Researcher: The target is a putative O-methyltransferase from Actinomycetes, with this sequence: MPRVESGVAARDRLRADSRLRPPRHASRLSVPTDPSHQSARRCPIATVAGSGNSTAQALQFAESYVTEDLVLRTARALAHEVGVDAVTPGAGAALRLLAAAGNARAVVEIGTGTGVSGVWLLRGMRPDGVLTTIDVEVEHQRIARRLFQEAGFASGRTRIITGRALDVLPRLADGAYDLVFVDAEATGFAACVDAALRLLRPGGVLALNGALAGGRIGDPAARDVETVTVRETIKAIRESEHWVPALLPVGHGLLAAVKG

The starting minibinder is: MLSKEQAKEILEKALPDLEFERDSDISNGVYLFVFKMSDDQDPNTIPDEIKKGDYVFVFFVFRRDDDDDDDKPKYIVLILVRPRRRRR

A model of the two together, with the target as the first chain:
Amino acid sequence: MPRVESGVAARDRLRADSRLRPPRHASRLSVPTDPSHQSARRCPIATVAGSGNSTAQALQFAESYVTEDLVLRTARALAHEVGVDAVTPGAGAALRLLAAAGNARAVVEIGTGTGVSGVWLLRGMRPDGVLTTIDVEVEHQRIARRLFQEAGFASGRTRIITGRALDVLPRLADGAYDLVFVDAEATGFAACVDAALRLLRPGGVLALNGALAGGRIGDPAARDVETVTVRETIKAIRESEHWVPALLPVGHGLLAAVKG
Amino acid sequence: MLSKEQAKEILEKALPDLEFERDSDISNGVYLFVFKMSDDQDPNTIPDEIKKGDYVFVFFVFRRDDDDDDDKPKYIVLILVRPRRRRR
Repeated sequence: MPRVESGVAARDRLRADSRLRPPRHASRLSVPTDPSHQSARRCPIATVAGSGNSTAQALQFAESYVTEDLVLRTARALAHEVGVDAVTPGAGAALRLLAAAGNARAVVEIGTGTGVSGVWLLRGMRPDGVLTTIDVEVEHQRIARRLFQEAGFASGRTRIITGRALDVLPRLADGAYDLVFVDAEATGFAACVDAALRLLRPGGVLALNGALAGGRIGDPAARDVETVTVRETIKAIRESEHWVPALLPVGHGLLAAVKG
Repeated sequence: MLSKEQAKEILEKALPDLEFERDSDISNGVYLFVFKMSDDQDPNTIPDEIKKGDYVFVFFVFRRDDDDDDDKPKYIVLILVRPRRRRR
């Protein structure tokens, strides 16, 4: 039952509910074996002859170029324990860069997780900026809230909203945001991109995680719903006059698009 | 410096109804523990954190679904162990 009709500022409702015990949907702490995430890497160099070995090594070097500190390593370890696929360090560093380059004050994140990408985003944002972060899993958000505190961010720097993204996003103000980060299931990409176009100011940035569909984006035999949806989404962004896009080969693919 | 073995002993003594599952090192002197709650323990009795000596133990309680036919939800506790912030 969606909460979008409440009309009350999401920050106020979330603060009132922050002391509640985790909901009943917590599952076992095991690493999910999502094939799309395991296959997000490019074709293994060892099984394909040619210059691909040096390319894979260079991309691995780039992934570790900005090292993660204790807070990020902790958030990542907790993500692993609760079955959340966090952005890779290279994608996290790219998010920080995008926030910094845009002097971002107002950022929306779809997919809080345990706080990995949120910490990266906050570290690139202006010190007076606010990260709005949305997830259905209140238990994961309790972890993220603590890790934001551990990273040195006061509670006023974050607005943590529990809810389905497509119920929450319509209540956020048009044109008010500098950056929208989408880290949701691929089936929601088109709706999240439409919401981002509404939410972003001109010159704001959309960042879309997983834009290479676990590495299957270029395989013509891959016809699963996730891969097809990602292909359609990135094609629509490329063809749109609203976006100035680049597809960054970090992590599982990070599509960055400036709103024109 | 508190070793991972010493931290485990502290946790087992302080929370005797928790059953150890596994641990890992996040960094030197920083540990993550996973414990299973007993069937009769109320998850609301787990604190958000405990300070002990120079260390902080931060607790996160999660409900875990499994194939057990038990009517009661199953809970696990994730415990971050790290040094306290240095005093001035």

Modeller: All the structures and binding effects discussed here are computed, not measured.

Researcher: What do P43Y, F60S and R63L do together? Binder Phe60 packs against target Ile143 and Arg146, Arg63 grazes target Glu139, and Pro43, in a loop, has no steady contact.

Modeller: They give a large predicted loss, with no reliable pose. Shrinking Phe60 to serine plausibly removes important hydrophobic packing, though the other mutations may contribute.

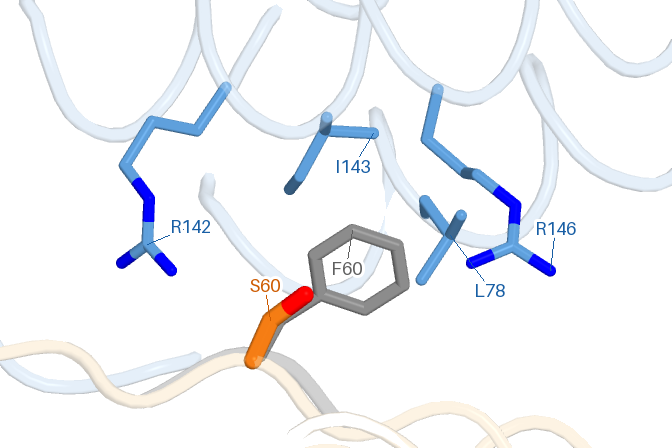
F60S beside target Leu78, Arg142, Ile143 and Arg146, with the old side chain gray, the new one orange and the target's residues blue. The close-ups each come from a single predicted structure, whose polar contacts are dashed; the description keeps to bonds found in a majority of the models.

Researcher: And F60M with R63A and R64K? The binder's Arg64 makes no lasting contact.

Modeller: Again the predicted loss is large. Met60 reaches target Leu78 but leaves Ile143 and Arg146, and the binder's Ile26 and Leu32 lose some packing. A flexible chain may replace the broad ring poorly, although this mutant doesn't isolate it.

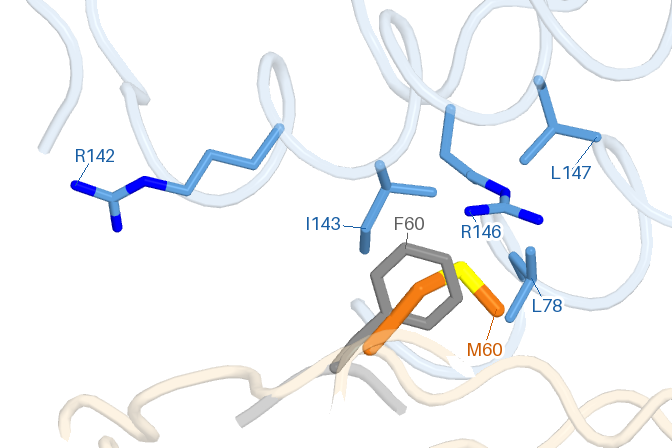
F60M with target Leu78, Arg142, Ile143, Arg146 and Leu147.

Researcher: What about F59M? Binder Phe59 shares a strand with Phe60 but has no steady target contact.

Modeller: Predicted binding is essentially unchanged, so the parent sequence stays. Methionine makes no contact either, consistent with a side chain outside the interface.

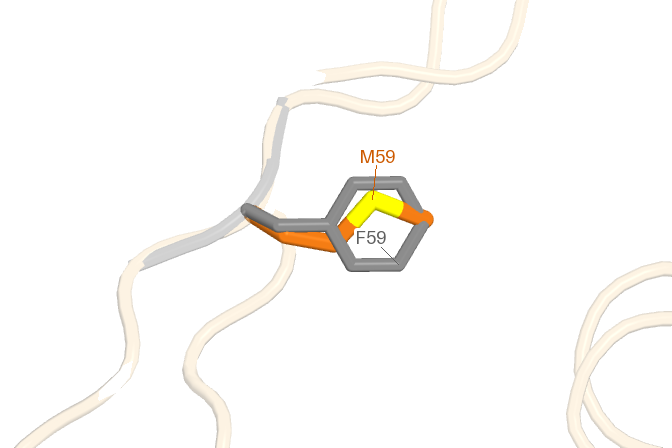
F59M, with no target residue close enough to draw.

Researcher: How does I26S fare? Ile26, on the binder's first strand, rests against target Arg73, Thr74 and Ala77.

Modeller: It brings a predicted loss. Ser26 has no steady contact and the pose shifts. Serine is probably too small and polar to cover that stretch of helix.

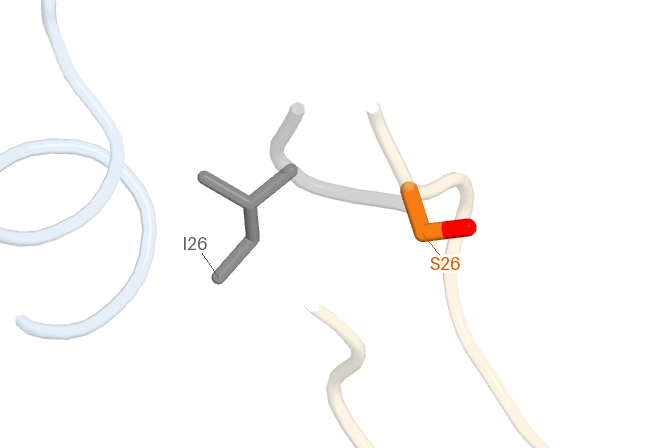
I26S, with no target residue within drawing range.

Researcher: Take L78F with R88N. Binder Leu78, on the fifth strand, touches the target's own Leu78 and Glu81, while Arg88 has no steady partner.

Modeller: This is a predicted gain, and the mutant becomes the parent sequence. Phe78 keeps those contacts and adds target Val82, while Asn88 stays unengaged. The pose shifts, and binder Asp48 replaces Glu49 in a salt bridge to target Arg146. The larger ring likely fills the hydrophobic patch better, though the mutations aren't tested separately.

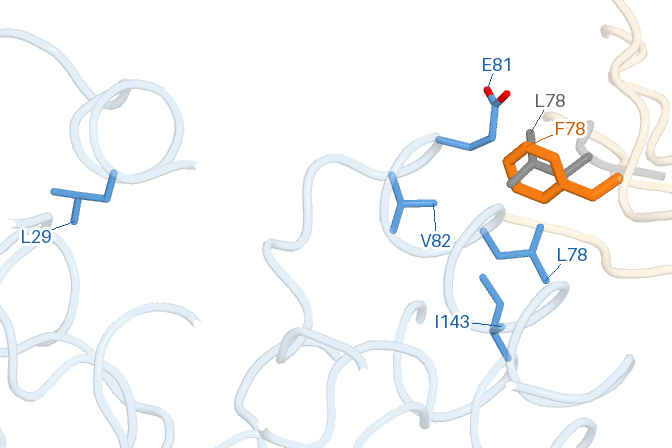
L78F among target Leu29, Leu78, Glu81, Val82 and Ile143.

Researcher: What happens with F62Y? Binder Phe62, on the fourth strand, lies against target Val82, Glu139 and His140.

Modeller: A predicted gain follows, and Tyr62 joins the parent sequence. It packs against the same residues, so the contacts don't explain the difference. A ring with a hydroxyl may suit this partly polar site.

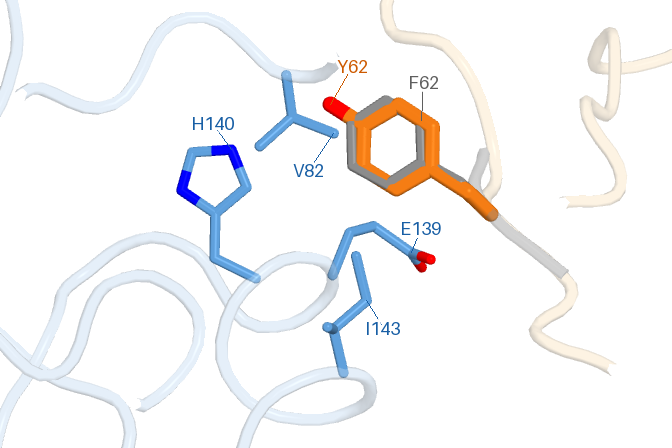
F62Y with target Val82, Glu139, His140 and Ile143.

Researcher: And F59H? The backbone of binder Phe59 now hydrogen-bonds to target Arg146.

Modeller: That produces a predicted loss, although the hydrogen bond survives. Since methionine is tolerated, the more polar histidine might support the binder's own fold less well, but that is only an inference.

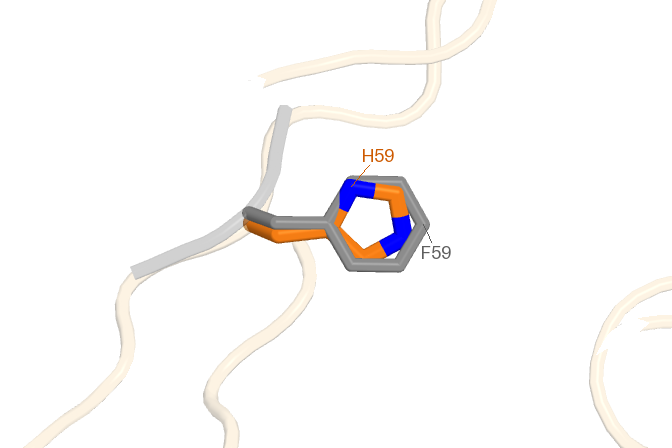
F59H, with no target residue near enough to show.

Researcher: What about E49R? Binder Glu49, on the third strand, sits near the like-charged target Glu150.

Modeller: The predicted loss is large. Arg49 finds no steady partner, and the pose shifts. Binder Asp48 loses its backbone hydrogen bond to target Arg146, and binder Arg85 its salt bridge to Glu150. A positive charge may be unwelcome so near Arg146.

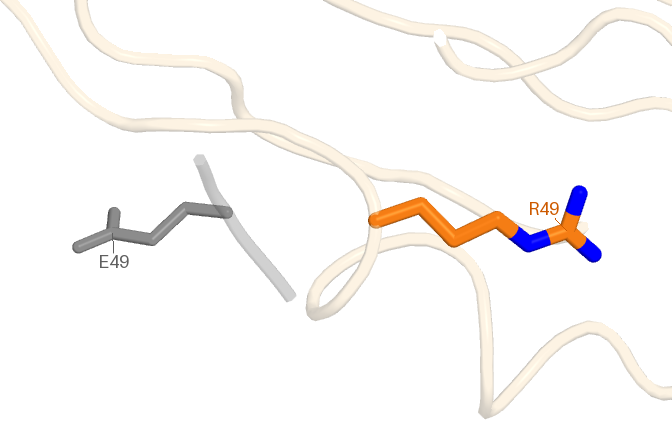
E49R, with no target residue in drawing range.

Researcher: Consider S27Q, D39K and L80V. Binder Ser27 only brushes target Arg73, Leu80 packs against target Thr74, and Asp39 has no steady contact.

Modeller: Together they give a predicted gain, and all enter the parent sequence. Gln27 lies against target Leu70 and Arg73, Val80 keeps Thr74, and Lys39 stays unengaged. The binder's Ile26 and Leu32 also pack more extensively. Glutamine's longer reach may help, but no single mutation can take the credit.

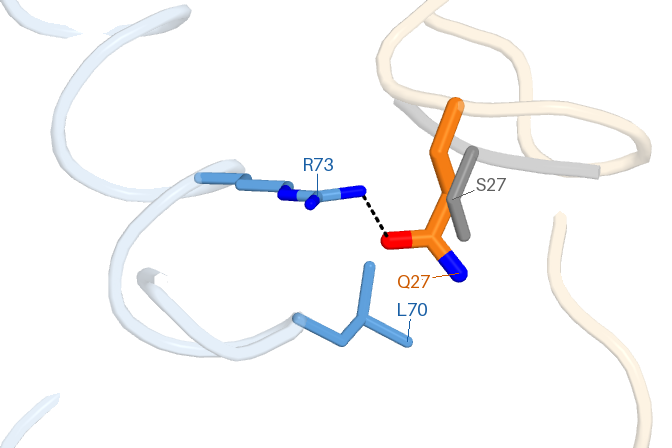
S27Q beside target Leu70 and Arg73.

Researcher: How about I26Y with V61I? Binder Ile26 covers target Arg73, Thr74 and Ala77, while Val61 skims Glu139 and Arg142.

Modeller: They cause a large predicted loss. Tyr26 touches target Ala77 and His80 and hydrogen-bonds to Glu81, and Ile61 still skims Glu139. However, the pose shifts, taking binder Gln27 and Val30 off target Leu70. Tyrosine may be too bulky for the original fit.

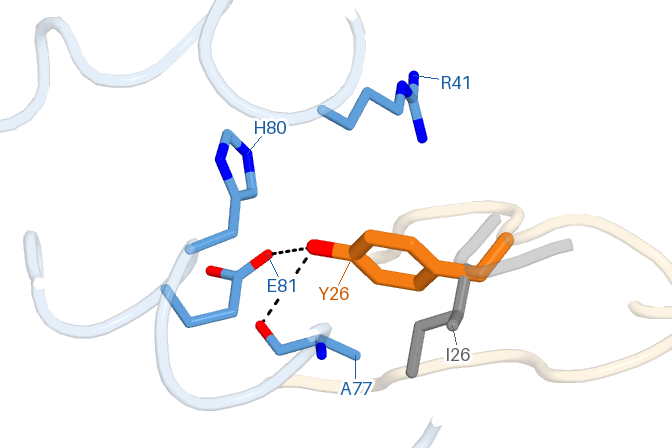
I26Y with target Arg41, Ala77, His80 and Glu81.

Researcher: And L32R with F59Y? Binder Leu32, on the second strand, packs against target Ala77, Leu78 and Glu81, and Phe59 has its backbone bond to Arg146.

Modeller: Here the predictions show a large loss. Arg32 forms a salt bridge with Glu81 but gives up Ala77 and Leu78. Tyr59 keeps the backbone bond, while binder Asp48 loses its salt bridge. An ion pair probably cannot repay the lost hydrophobic packing, though Tyr59 may share the blame.

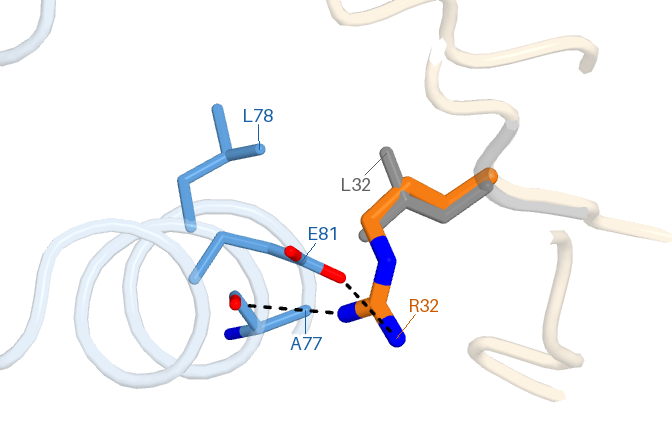
L32R with target Ala77, Leu78 and Glu81.

Researcher: What of R22I, I26V and R63I? Binder Arg22 forms a salt bridge with target Glu81, Ile26 has its usual helix contacts, and Arg63 now packs against target Glu139 with a backbone hydrogen bond.

Modeller: The result is a large predicted loss. None of the new residues holds a steady contact, and the pose shifts. Removing positive charges beside glutamates while shortening residue 26 plausibly loosens the interface in several places.

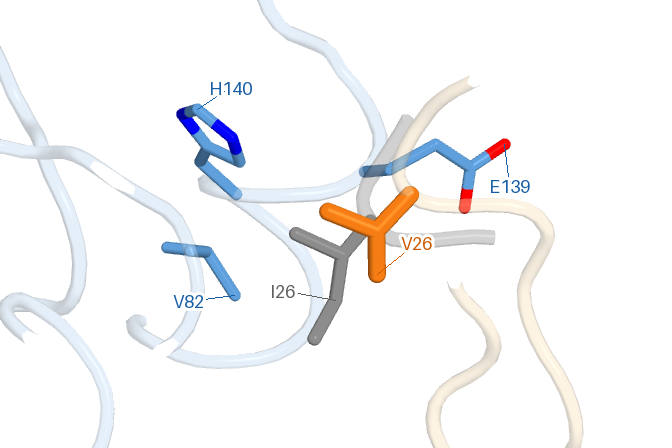
I26V, with target Val82, Glu139 and His140 drawn.

Researcher: What do R22D, F60L and Y62R do? Binder Arg22 pairs with target Glu81, and Phe60 covers target Leu78, Ile143 and Arg146. Tyr62 retains its packing and now also hydrogen-bonds to target His140.

Modeller: They lead to a large predicted loss and no trustworthy pose. Aspartate could repel Glu81, and both aromatic rings are gone, but these effects can't be separated.

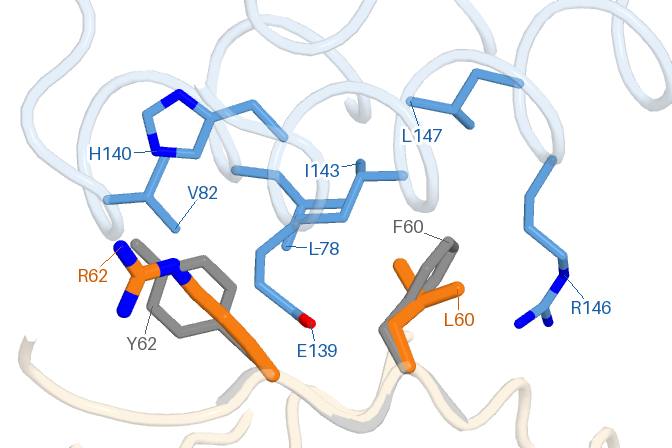
Y62R and F60L with target Leu78, Val82, Glu139, His140, Ile143, Arg146 and Leu147.

Researcher: And D48E with F59L? Binder Asp48, in a loop, holds target Arg146 through packing, a salt bridge and a backbone hydrogen bond. Phe59 also bonds to it through the backbone.

Modeller: There is no appreciable predicted change, and the parent sequence stands. Glu48 loses the salt bridge but keeps the packing, and both backbone bonds remain. That suggests the salt bridge is dispensable here.

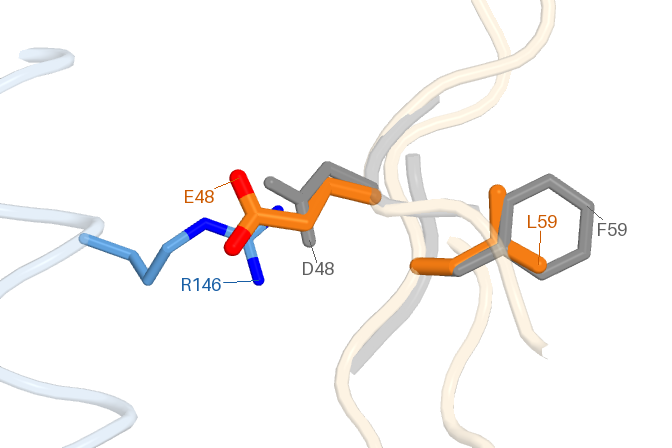
D48E and F59L beside target Arg146.

Researcher: What about E21S? Binder Glu21, on the first strand, has no steady target contact.

Modeller: Predicted binding stays level, and the mutation isn't kept. Ser21 makes no contact either, and the contacts don't explain why the modelled pose differs.

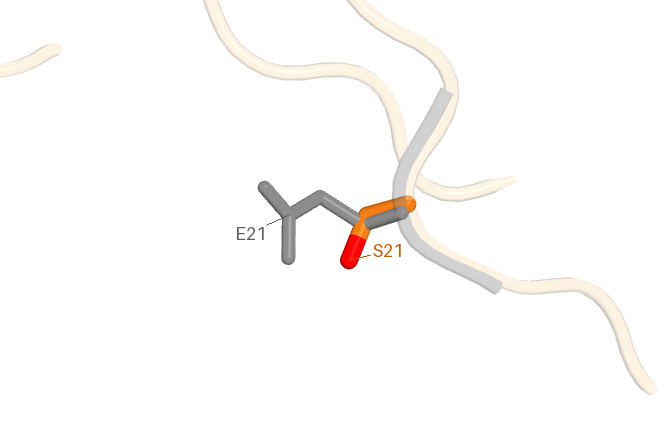
E21S, with no target residue close enough to show.

Researcher: How do F59W and F60Q fare? Binder Phe59 bonds to target Arg146 through its backbone, and Phe60 spans target Leu78, Ile143 and Arg146.

Modeller: They bring a large predicted loss. The pose shifts, Trp59 only grazes Arg146, and Gln60 keeps just Ile143. A polar amide probably suits this hydrophobic patch poorly, although tryptophan's bulk may also matter.

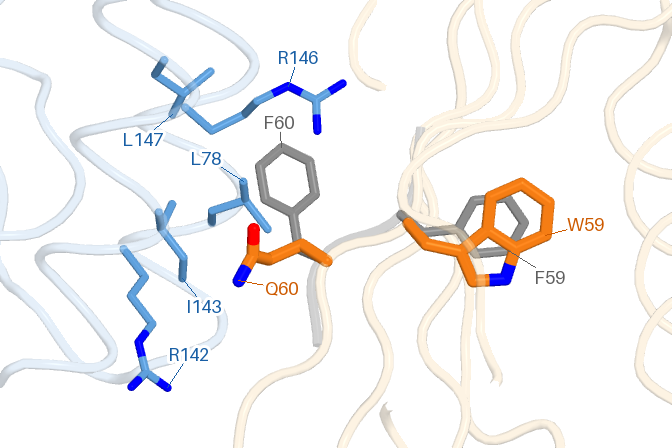
F60Q and F59W with target Leu78, Arg142, Ile143, Arg146 and Leu147.

Researcher: Which design comes out best overall?

Modeller: The one carrying S27Q, D39K, F62Y, L78F, L80V and R88N. It shows a large predicted gain over the start and has a confidently modelled interface: MLSKEQAKEILEKALPDLEFERDSDIQNGVYLFVFKMSKDQDPNTIPDEIKKGDYVFVFFVYRRDDDDDDDKPKYIVFIVVRPRRRRN

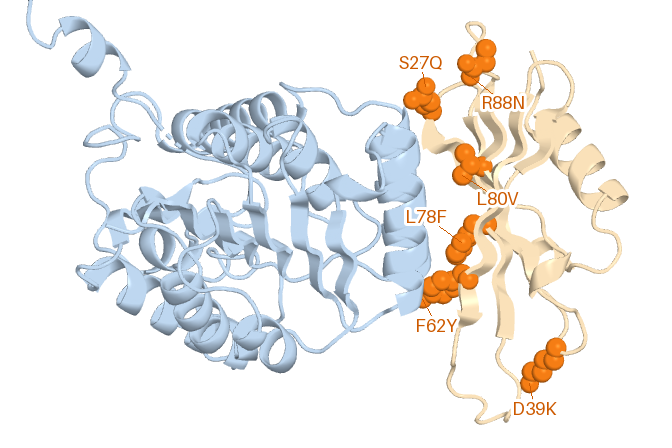
The final complex, with the target pale blue, the binder pale orange and the side chains that differ from the start as orange spheres.

Researcher: So what does this target want from a binder?

Modeller: The predictions favor strands that lay hydrophobic side chains across the target's helices. Binder Phe60, Tyr62 and Phe78 supply rings for the patch around target Leu78, Val82, His140 and Ile143, with tyrosine preferred to phenylalanine at 62. Aliphatic Ile26, Val30, Leu32 and Val80, joined by Gln27, cover the helix from target Leu70 to Glu81.

Around that core, the favored design pairs binder Arg22 with target Glu81, and Arg82 and Arg85 with target Glu150. Backbone hydrogen bonds link binder positions 48 and 59 to target Arg146, and 63 to Glu139.

The predictions argue against serine at binder position 26, arginine at 49 and histidine at 59. Every mutant replacing Phe60, Ile26 or Leu32 is also a predicted loss, though most carry other mutations. Avoid trading their packing for a new hydrogen bond or salt bridge.